Substitutions in a minibinder against V-type ATP synthase subunit F

The target is V-type ATP synthase subunit F from a Thermoplasmata archaeon.

Target sequence: MPDTMKESARTVVLGERELAIGFRLVGLKDVIEVTEATAAKEFQRVMGSGEFGLVIASQSIRLQLTEAQRAHADASLRPLVVFVPTPSGAYDVEGIDALAKRVLGVSLSVPT

Starting minibinder: SKPMAIQAFKDATDDVIDAWEGSGGRPSPEEAAVRKRKADNIGRAWTELRRVMSVEEIEEELAAQ

Predicted complex (target, then binder):
């Protein structure tokens, strides 16, 4: 339904490296990779820039925000903020295995 | 399959974007529930994608585009 396309409502993603790459794969252009150290700063910049109508952020970023920043996100109408439960925990229950696969290129996960 | 997992993640992502683009303000409780379900779908689709593709494979797929 593209006939109502208004490019004024830009979407930005804030996510860890692997999630950021995933969102780029599926076509998002405004994707900002964050770490625990940078998440709150990048979140603040995005919220205040005026450029974006929607922020998609990993739930892990919410944990790095101050209480005030979380309240701001929850109350904001522009940008709207969605936190997605991208659980490194669900796949990273065996987090050492997933990390080893990424770093070493081998599977150390539970045998299948 | 890898293509199916990529498409599912794309669909879940587009679904969120489409739902929020139509929004003009604070959602009703019913709209909020739908939005939460769509956000959860991104998480599920991401989990499935990572089950079948490593980060390196995703990077390779991205580079091939």
């Amino acid at each position: 339904m593209p006939d109502t396309m208004k490019e004024s409502a830009r979407t930005v993603v804030l996510g860890e490296r692997e999630l950021a790459i995933g969102f780029r794969l599926v076509g998002l252009k405004d994707v900002i990779e964050v770490t625990e150290a940078t998440a709150a700063k990048e979140f603040q910049r995005v919220m205040g820039s005026g450029e974006f109508g929607l922020v998609i952020a990993s739930q892990s970023i919410r944990l790095q925000l101050t209480e005030a920043q979380r309240a701001h996100a929850d109350a904001s109408l522009r940008p709207l903020v969605v936190f997605v439960p991208t659980p490194s925990g669900a796949y990273d229950v065996e987090g050492i295995d997933a990390l080893a696969k990424r770093v070493l290129g081998v599977s150390l996960s539970v045998p299948t | 399959s890898k293509p199916m997992a990529i498409q599912a993640f794309k669909d879940a992502t587009d679904d969120v974007i489409d739902a929020w683009e139509g929004s003009g303000g604070r959602p009703s409780p019913e709209e909020a529930a739908v939005r939460k379900r769509k956000a959860d779908n991104i998480g599920r689709a991401w989990t499935e994608l990572r089950r079948v593709m490593s980060v390196e494979e995703i990077e390779e797929e991205l580079a091939a585009q």

Nothing here was measured experimentally; all structures and binding effects are computational predictions.

The first variant combined W20F in the binder's first helix with I58L in its third, and predicted binding was improved. The smaller ring of F20 kept the tryptophan's hydrophobic contacts with target L54, L80 and V82. L58 only grazed target I21 and L25, where isoleucine had packed. These contacts do not explain the gain, and neither substitution can be credited alone. Both entered the baseline, the best design so far.

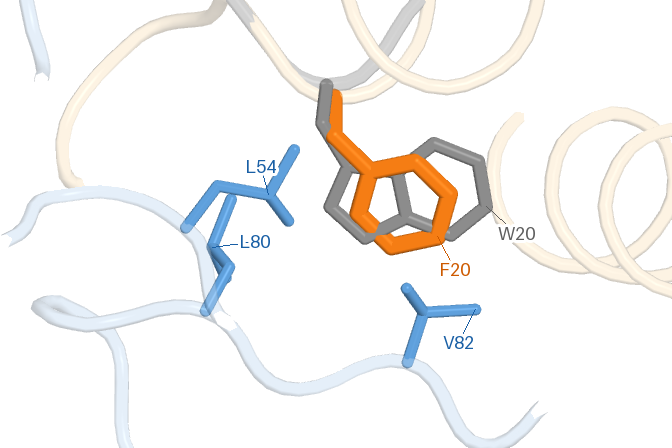
W20F beside target L54, L80 and V82, with the old side chain in gray, the new one in orange and target residues in blue. Dashes in these pictures mark polar contacts in a single prediction; a bond that most other predictions lack is treated as absent in the text.

R51Y, in the second helix, left predicted binding essentially unchanged. Neither arginine nor tyrosine made lasting contact with the target, so the aromatic ring apparently had nothing to lie against. The baseline kept R51.

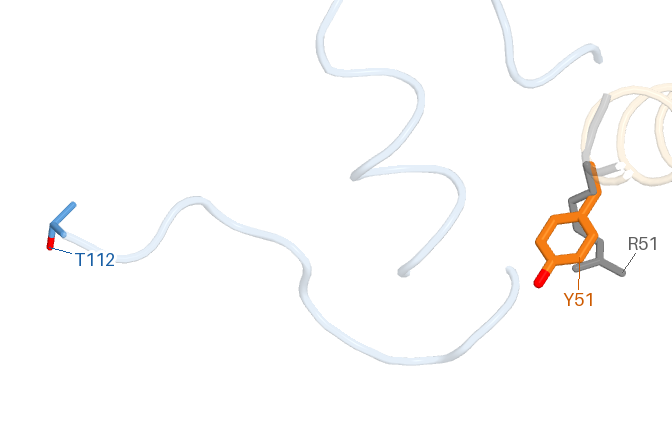
R51Y, shown with target T112.

With L58V, predicted affinity fell. Valine packed against target I21 and L25, which leucine had hardly reached, so closer contact did not mean a better design. Valine's branching near the backbone makes it a poorer helix former, which may have mattered here. L58 stayed.

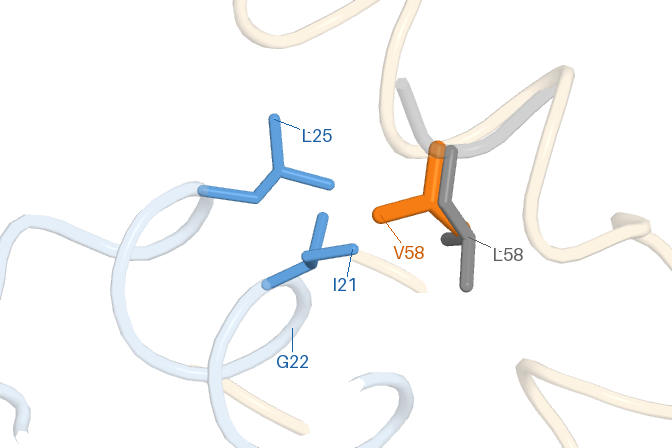
L58V with target I21, G22 and L25.

A variant pairing K10V in the first helix with R50E in the second came out behind in the prediction. Valine preserved the lysine's contact with target V26. Glutamate, however, gave up the arginine's salt bridge to target E18 and merely brushed target P87. Binder I6 also lost target L25, while binder T13 traded target L28 for V26. The charge reversal is a plausible cause, though it was not tested alone, and both substitutions were dropped.

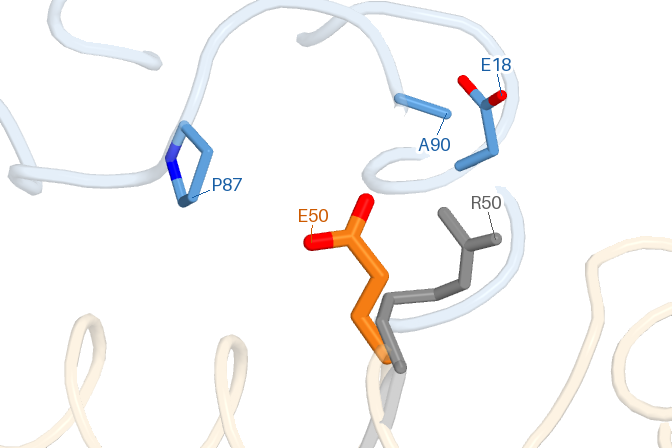
R50E with target E18, P87 and A90.

Predicted affinity held steady with E21R, in the first helix. Glutamate had only skimmed target A9, and arginine found no regular partner. Charge seemed to matter little at this peripheral position, and E21 remained.

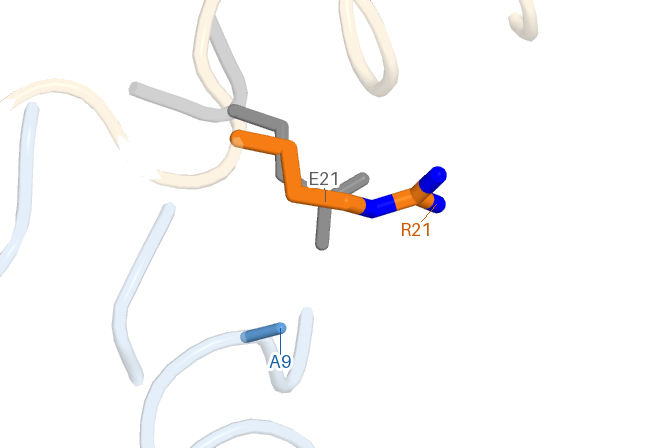
E21R near target A9.

K10L together with T13M, both in the first helix, was computed to be strongly unfavorable. Leucine still met target V26, and methionine added target V26 and I56 to the threonine's contacts with F23 and L28. But the binder shifted on the target. Although it made new contacts elsewhere, its I6, I17 and F20 lost target L25, T11 and V82, respectively. The long methionine may have needed more room than the original arrangement allowed. Neither substitution was kept.

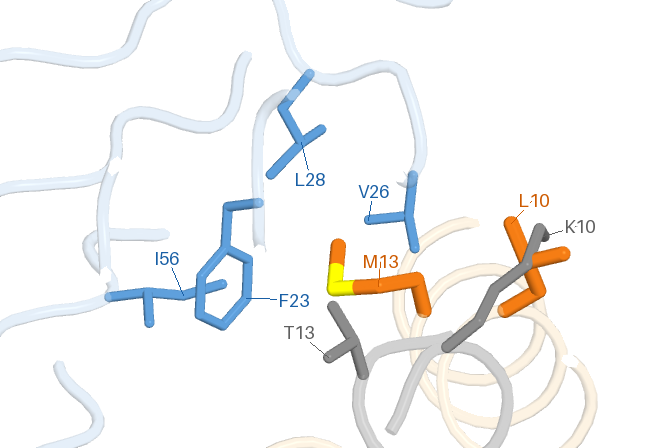
T13M and K10L with target F23, V26, L28 and I56.

Combining K10V with T13I also made predicted affinity much lower. V10 stayed on target V26, while I13 kept target F23 but lost L28. Binder I17, F20 and I42 came away from target T11, V82 and F23, respectively, and new contacts with target G53 and L80 evidently did not compensate. Both replacements for T13 were larger and more hydrophobic, suggesting that a small residue fits best, although position 10 changed each time too. The baseline was retained.

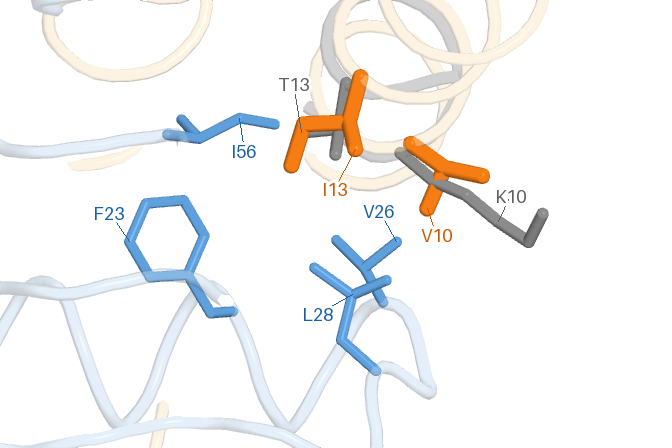
T13I and K10V with target F23, V26, L28 and I56.

R35I, in the second helix, came out ahead in the prediction. Arginine had made only glancing contact with target L80, whereas isoleucine packed against it. A compact hydrocarbon side chain probably suits this exposed leucine better than a flexible, charged one. Binder F20 also gained target A9 and G53 while losing V82, and binder R26 came near the similarly charged target R78. R35I joined W20F and I58L in the baseline.

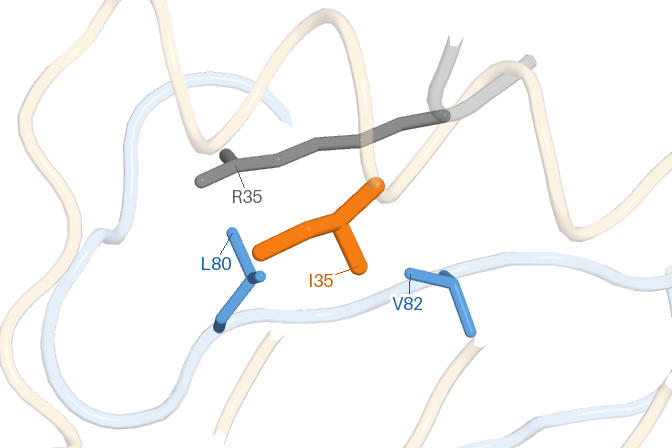
R35I with target L80 and V82.

Substituting E61L in the third helix made no appreciable difference to predicted binding. Both side chains packed on target L25. The hydrocarbon portion of glutamate may already have supplied what this contact needed, and E61 was kept.

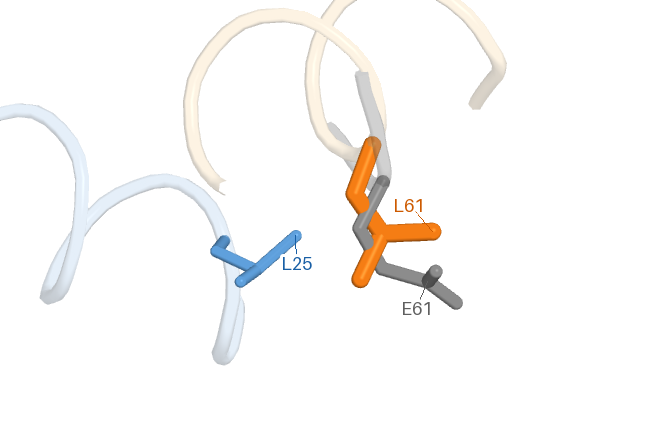
E61L beside target L25.

Predicted binding was sharply reduced by F9D in the first helix together with A39W in the second. Phenylalanine had covered target G22, F23 and V26, but aspartate reached only V26. Tryptophan, for all its bulk, packed on target V82 just as alanine had. Binder I17 lost target T11, and binder P27 lost target L80. Putting a charge into a hydrophobic patch and crowding position 39 could each have contributed. The pair was discarded.

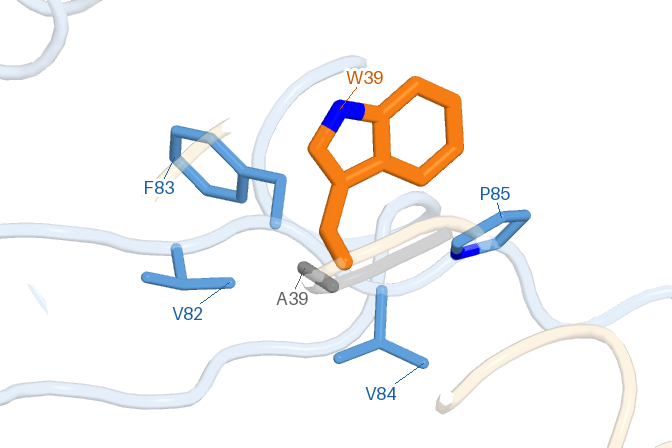
A39W with target V82, F83, V84 and P85.

The variant carrying F9I and V55P had lower predicted affinity. Isoleucine remained hydrophobic, yet it too held only target V26 and lost G22 and F23. In the third helix, proline scarcely met target E18, on which valine had packed. Binder I6 lost target L25, while new contacts formed with target E18, I21 and P87. Glycine leaves room for a flat ring to lie close to a helix, which may explain a preference for F9, but the proline could also have been responsible. The baseline stood.

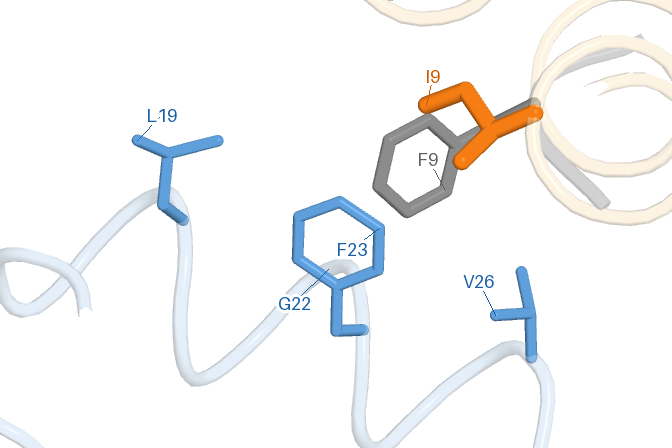
F9I with target L19, G22, F23 and V26.

F20Y, combined with S28G in the loop after the first helix, came out about level in the prediction. Tyrosine kept the ring's contacts with target A9, G53, L54 and L80 and added a hydrogen bond to the G53 backbone. Glycine lost the serine's faint contact with target L77, and binder P27 and P29 slipped off target L80 and L77. These effects may have canceled, or each may have been small. Neither substitution was carried forward.

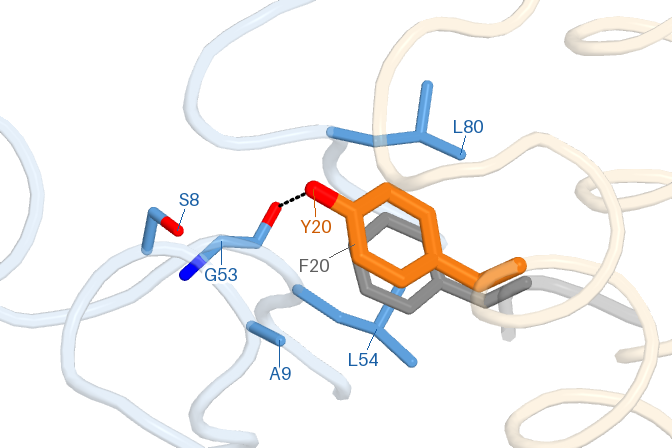
F20Y with target S8, A9, G53, L54 and L80.

Predicted affinity fell steeply with F9N and L62N. N9 retained target V26 but lost G22 and F23. In the third helix, N62 still touched target R24 and L25, though with a polar amide in place of leucine's hydrocarbon. Both changes probably weakened hydrophobic packing, and both were rejected. Every replacement of F9 had now lost the same contacts and fared worse, although always alongside another substitution.

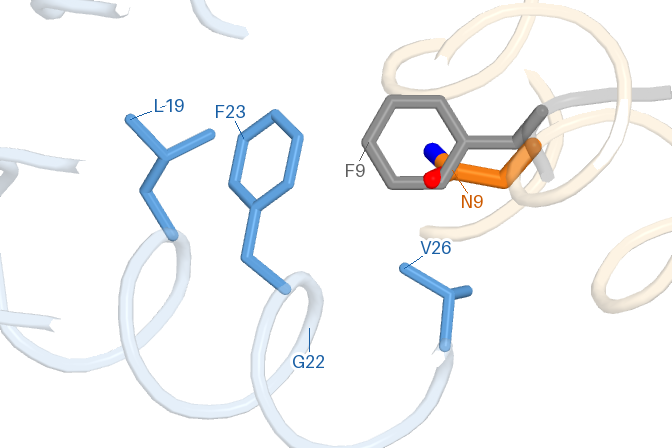
F9N with target L19, G22, F23 and V26.

K10F on its own was computed to be roughly neutral. The ring packed on target V26 as lysine had, without reaching anything new. This tolerance hints that the earlier losses involving position 10 owed more to the accompanying substitutions, though valine and leucine were never tried there alone. K10 stayed.

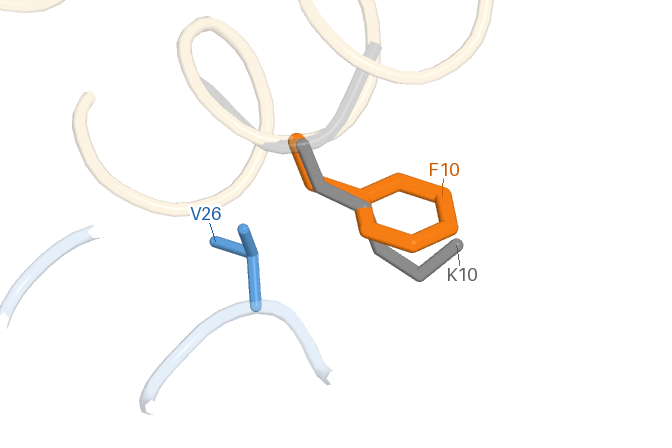
K10F beside target V26.

V16L in the first helix and W46Y in the second together left predicted binding about the same. Leucine packed against target L54 and V82, which valine had only brushed. Tyrosine kept target L19 and T86, gave up E18 and G22, and gained P87 and a hydrogen bond to the L19 backbone. Binder I17 exchanged target T11 for L28 and I56, among other adjustments. The contacts were rearranged without evident benefit, so the baseline was unaltered.

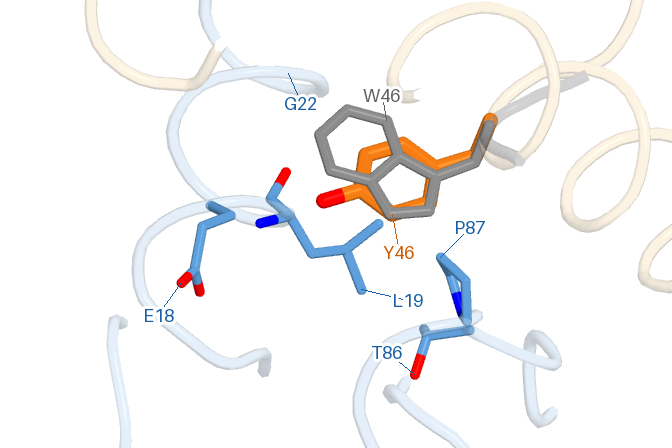
W46Y with target E18, L19, G22, T86 and P87.

Predicted affinity scarcely moved with I6V in the first helix and R26M in the following loop. The shorter valine still packed on target L25. Methionine replaced the close approach of like charges at target R78 with a packing contact, and binder I17 gained target L28. Any repulsion may have been mild, or its relief offset by the smaller valine. The pair was not adopted.

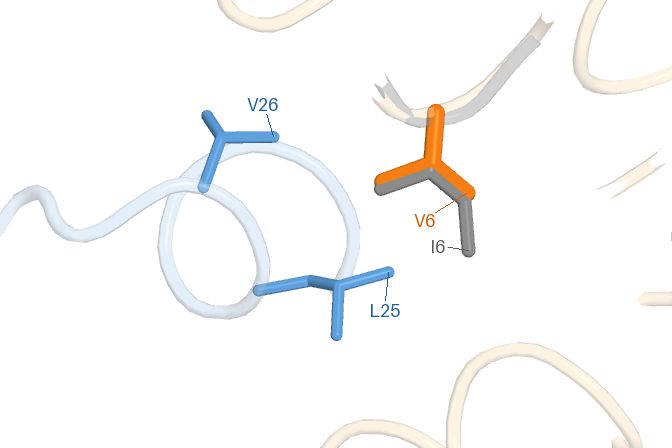
I6V with target L25 and V26.

For K36R in the second helix with E59L in the third, predicted binding was effectively unchanged. Lysine had hydrogen bonded to the backbone of target D74. Arginine extended this bonding to the backbones of target S76 and V81, and packed on L80 instead of V82. Leucine kept the glutamate's contact with target I21 but lost its salt bridge to target R17. One change may have offset the other, and neither was retained.

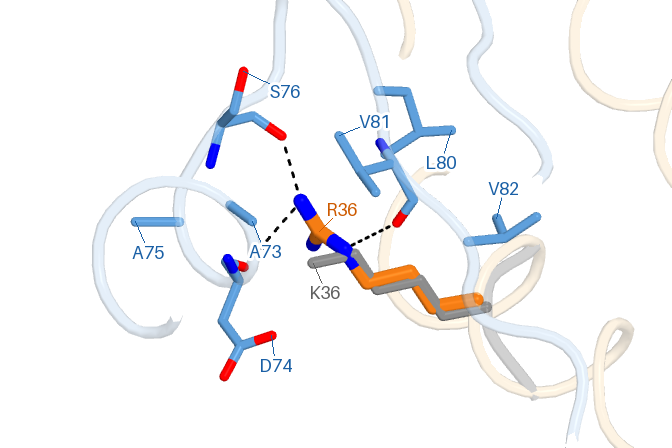
K36R with target A73, D74, A75, S76, L80, V81 and V82.

The best design overall carried W20F, R35I and I58L. Its predicted binding was much better than that of the starting minibinder, and its interface was modelled with confidence.

Final minibinder: SKPMAIQAFKDATDDVIDAFEGSGGRPSPEEAAVIKRKADNIGRAWTELRRVMSVEELEEELAAQ

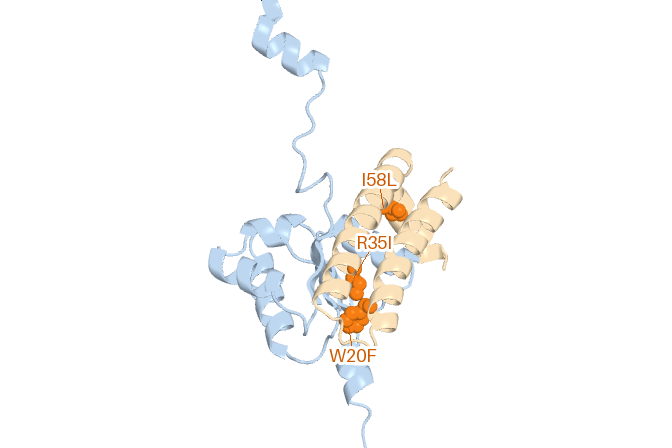
The final complex, with the target in pale blue, the binder in pale orange and side chains that differ from the start as orange spheres.

Against this target, the predictions favor a largely hydrophobic interface with well-fitted side chains. Around the target helix bearing G22, F23, L25 and V26, they favor an aromatic ring at binder position 9, a small residue such as threonine at 13, and hydrophobic support from I6, I42 and L62. Leucine is preferred to valine at 58. Near target L54 and L80, they favor an aromatic residue at 20 and isoleucine rather than arginine at 35, the only gain traced to a single substitution. Binder W46 covers target L19 and T86, with tyrosine apparently tolerated.

Polar contacts complete the modelled interface: binder R50 pairs with target E18, binder E59 with target R17, and binder K36 and Q65 bond to the backbones of target D74 and L25. Single substitutions at binder positions 10, 21, 51 and 61 made little difference.

The predictions argue against removing the ring at 9, enlarging 13 and reversing the charge at 50, and for caution with bulk at 39, proline at 55 and a polar residue at 62, although all of this evidence comes from paired substitutions. Extra contacts or hydrogen bonds did not reliably raise predicted affinity, so the predictions favor preserving the existing fit while filling out loose hydrophobic contacts such as the one at target L80.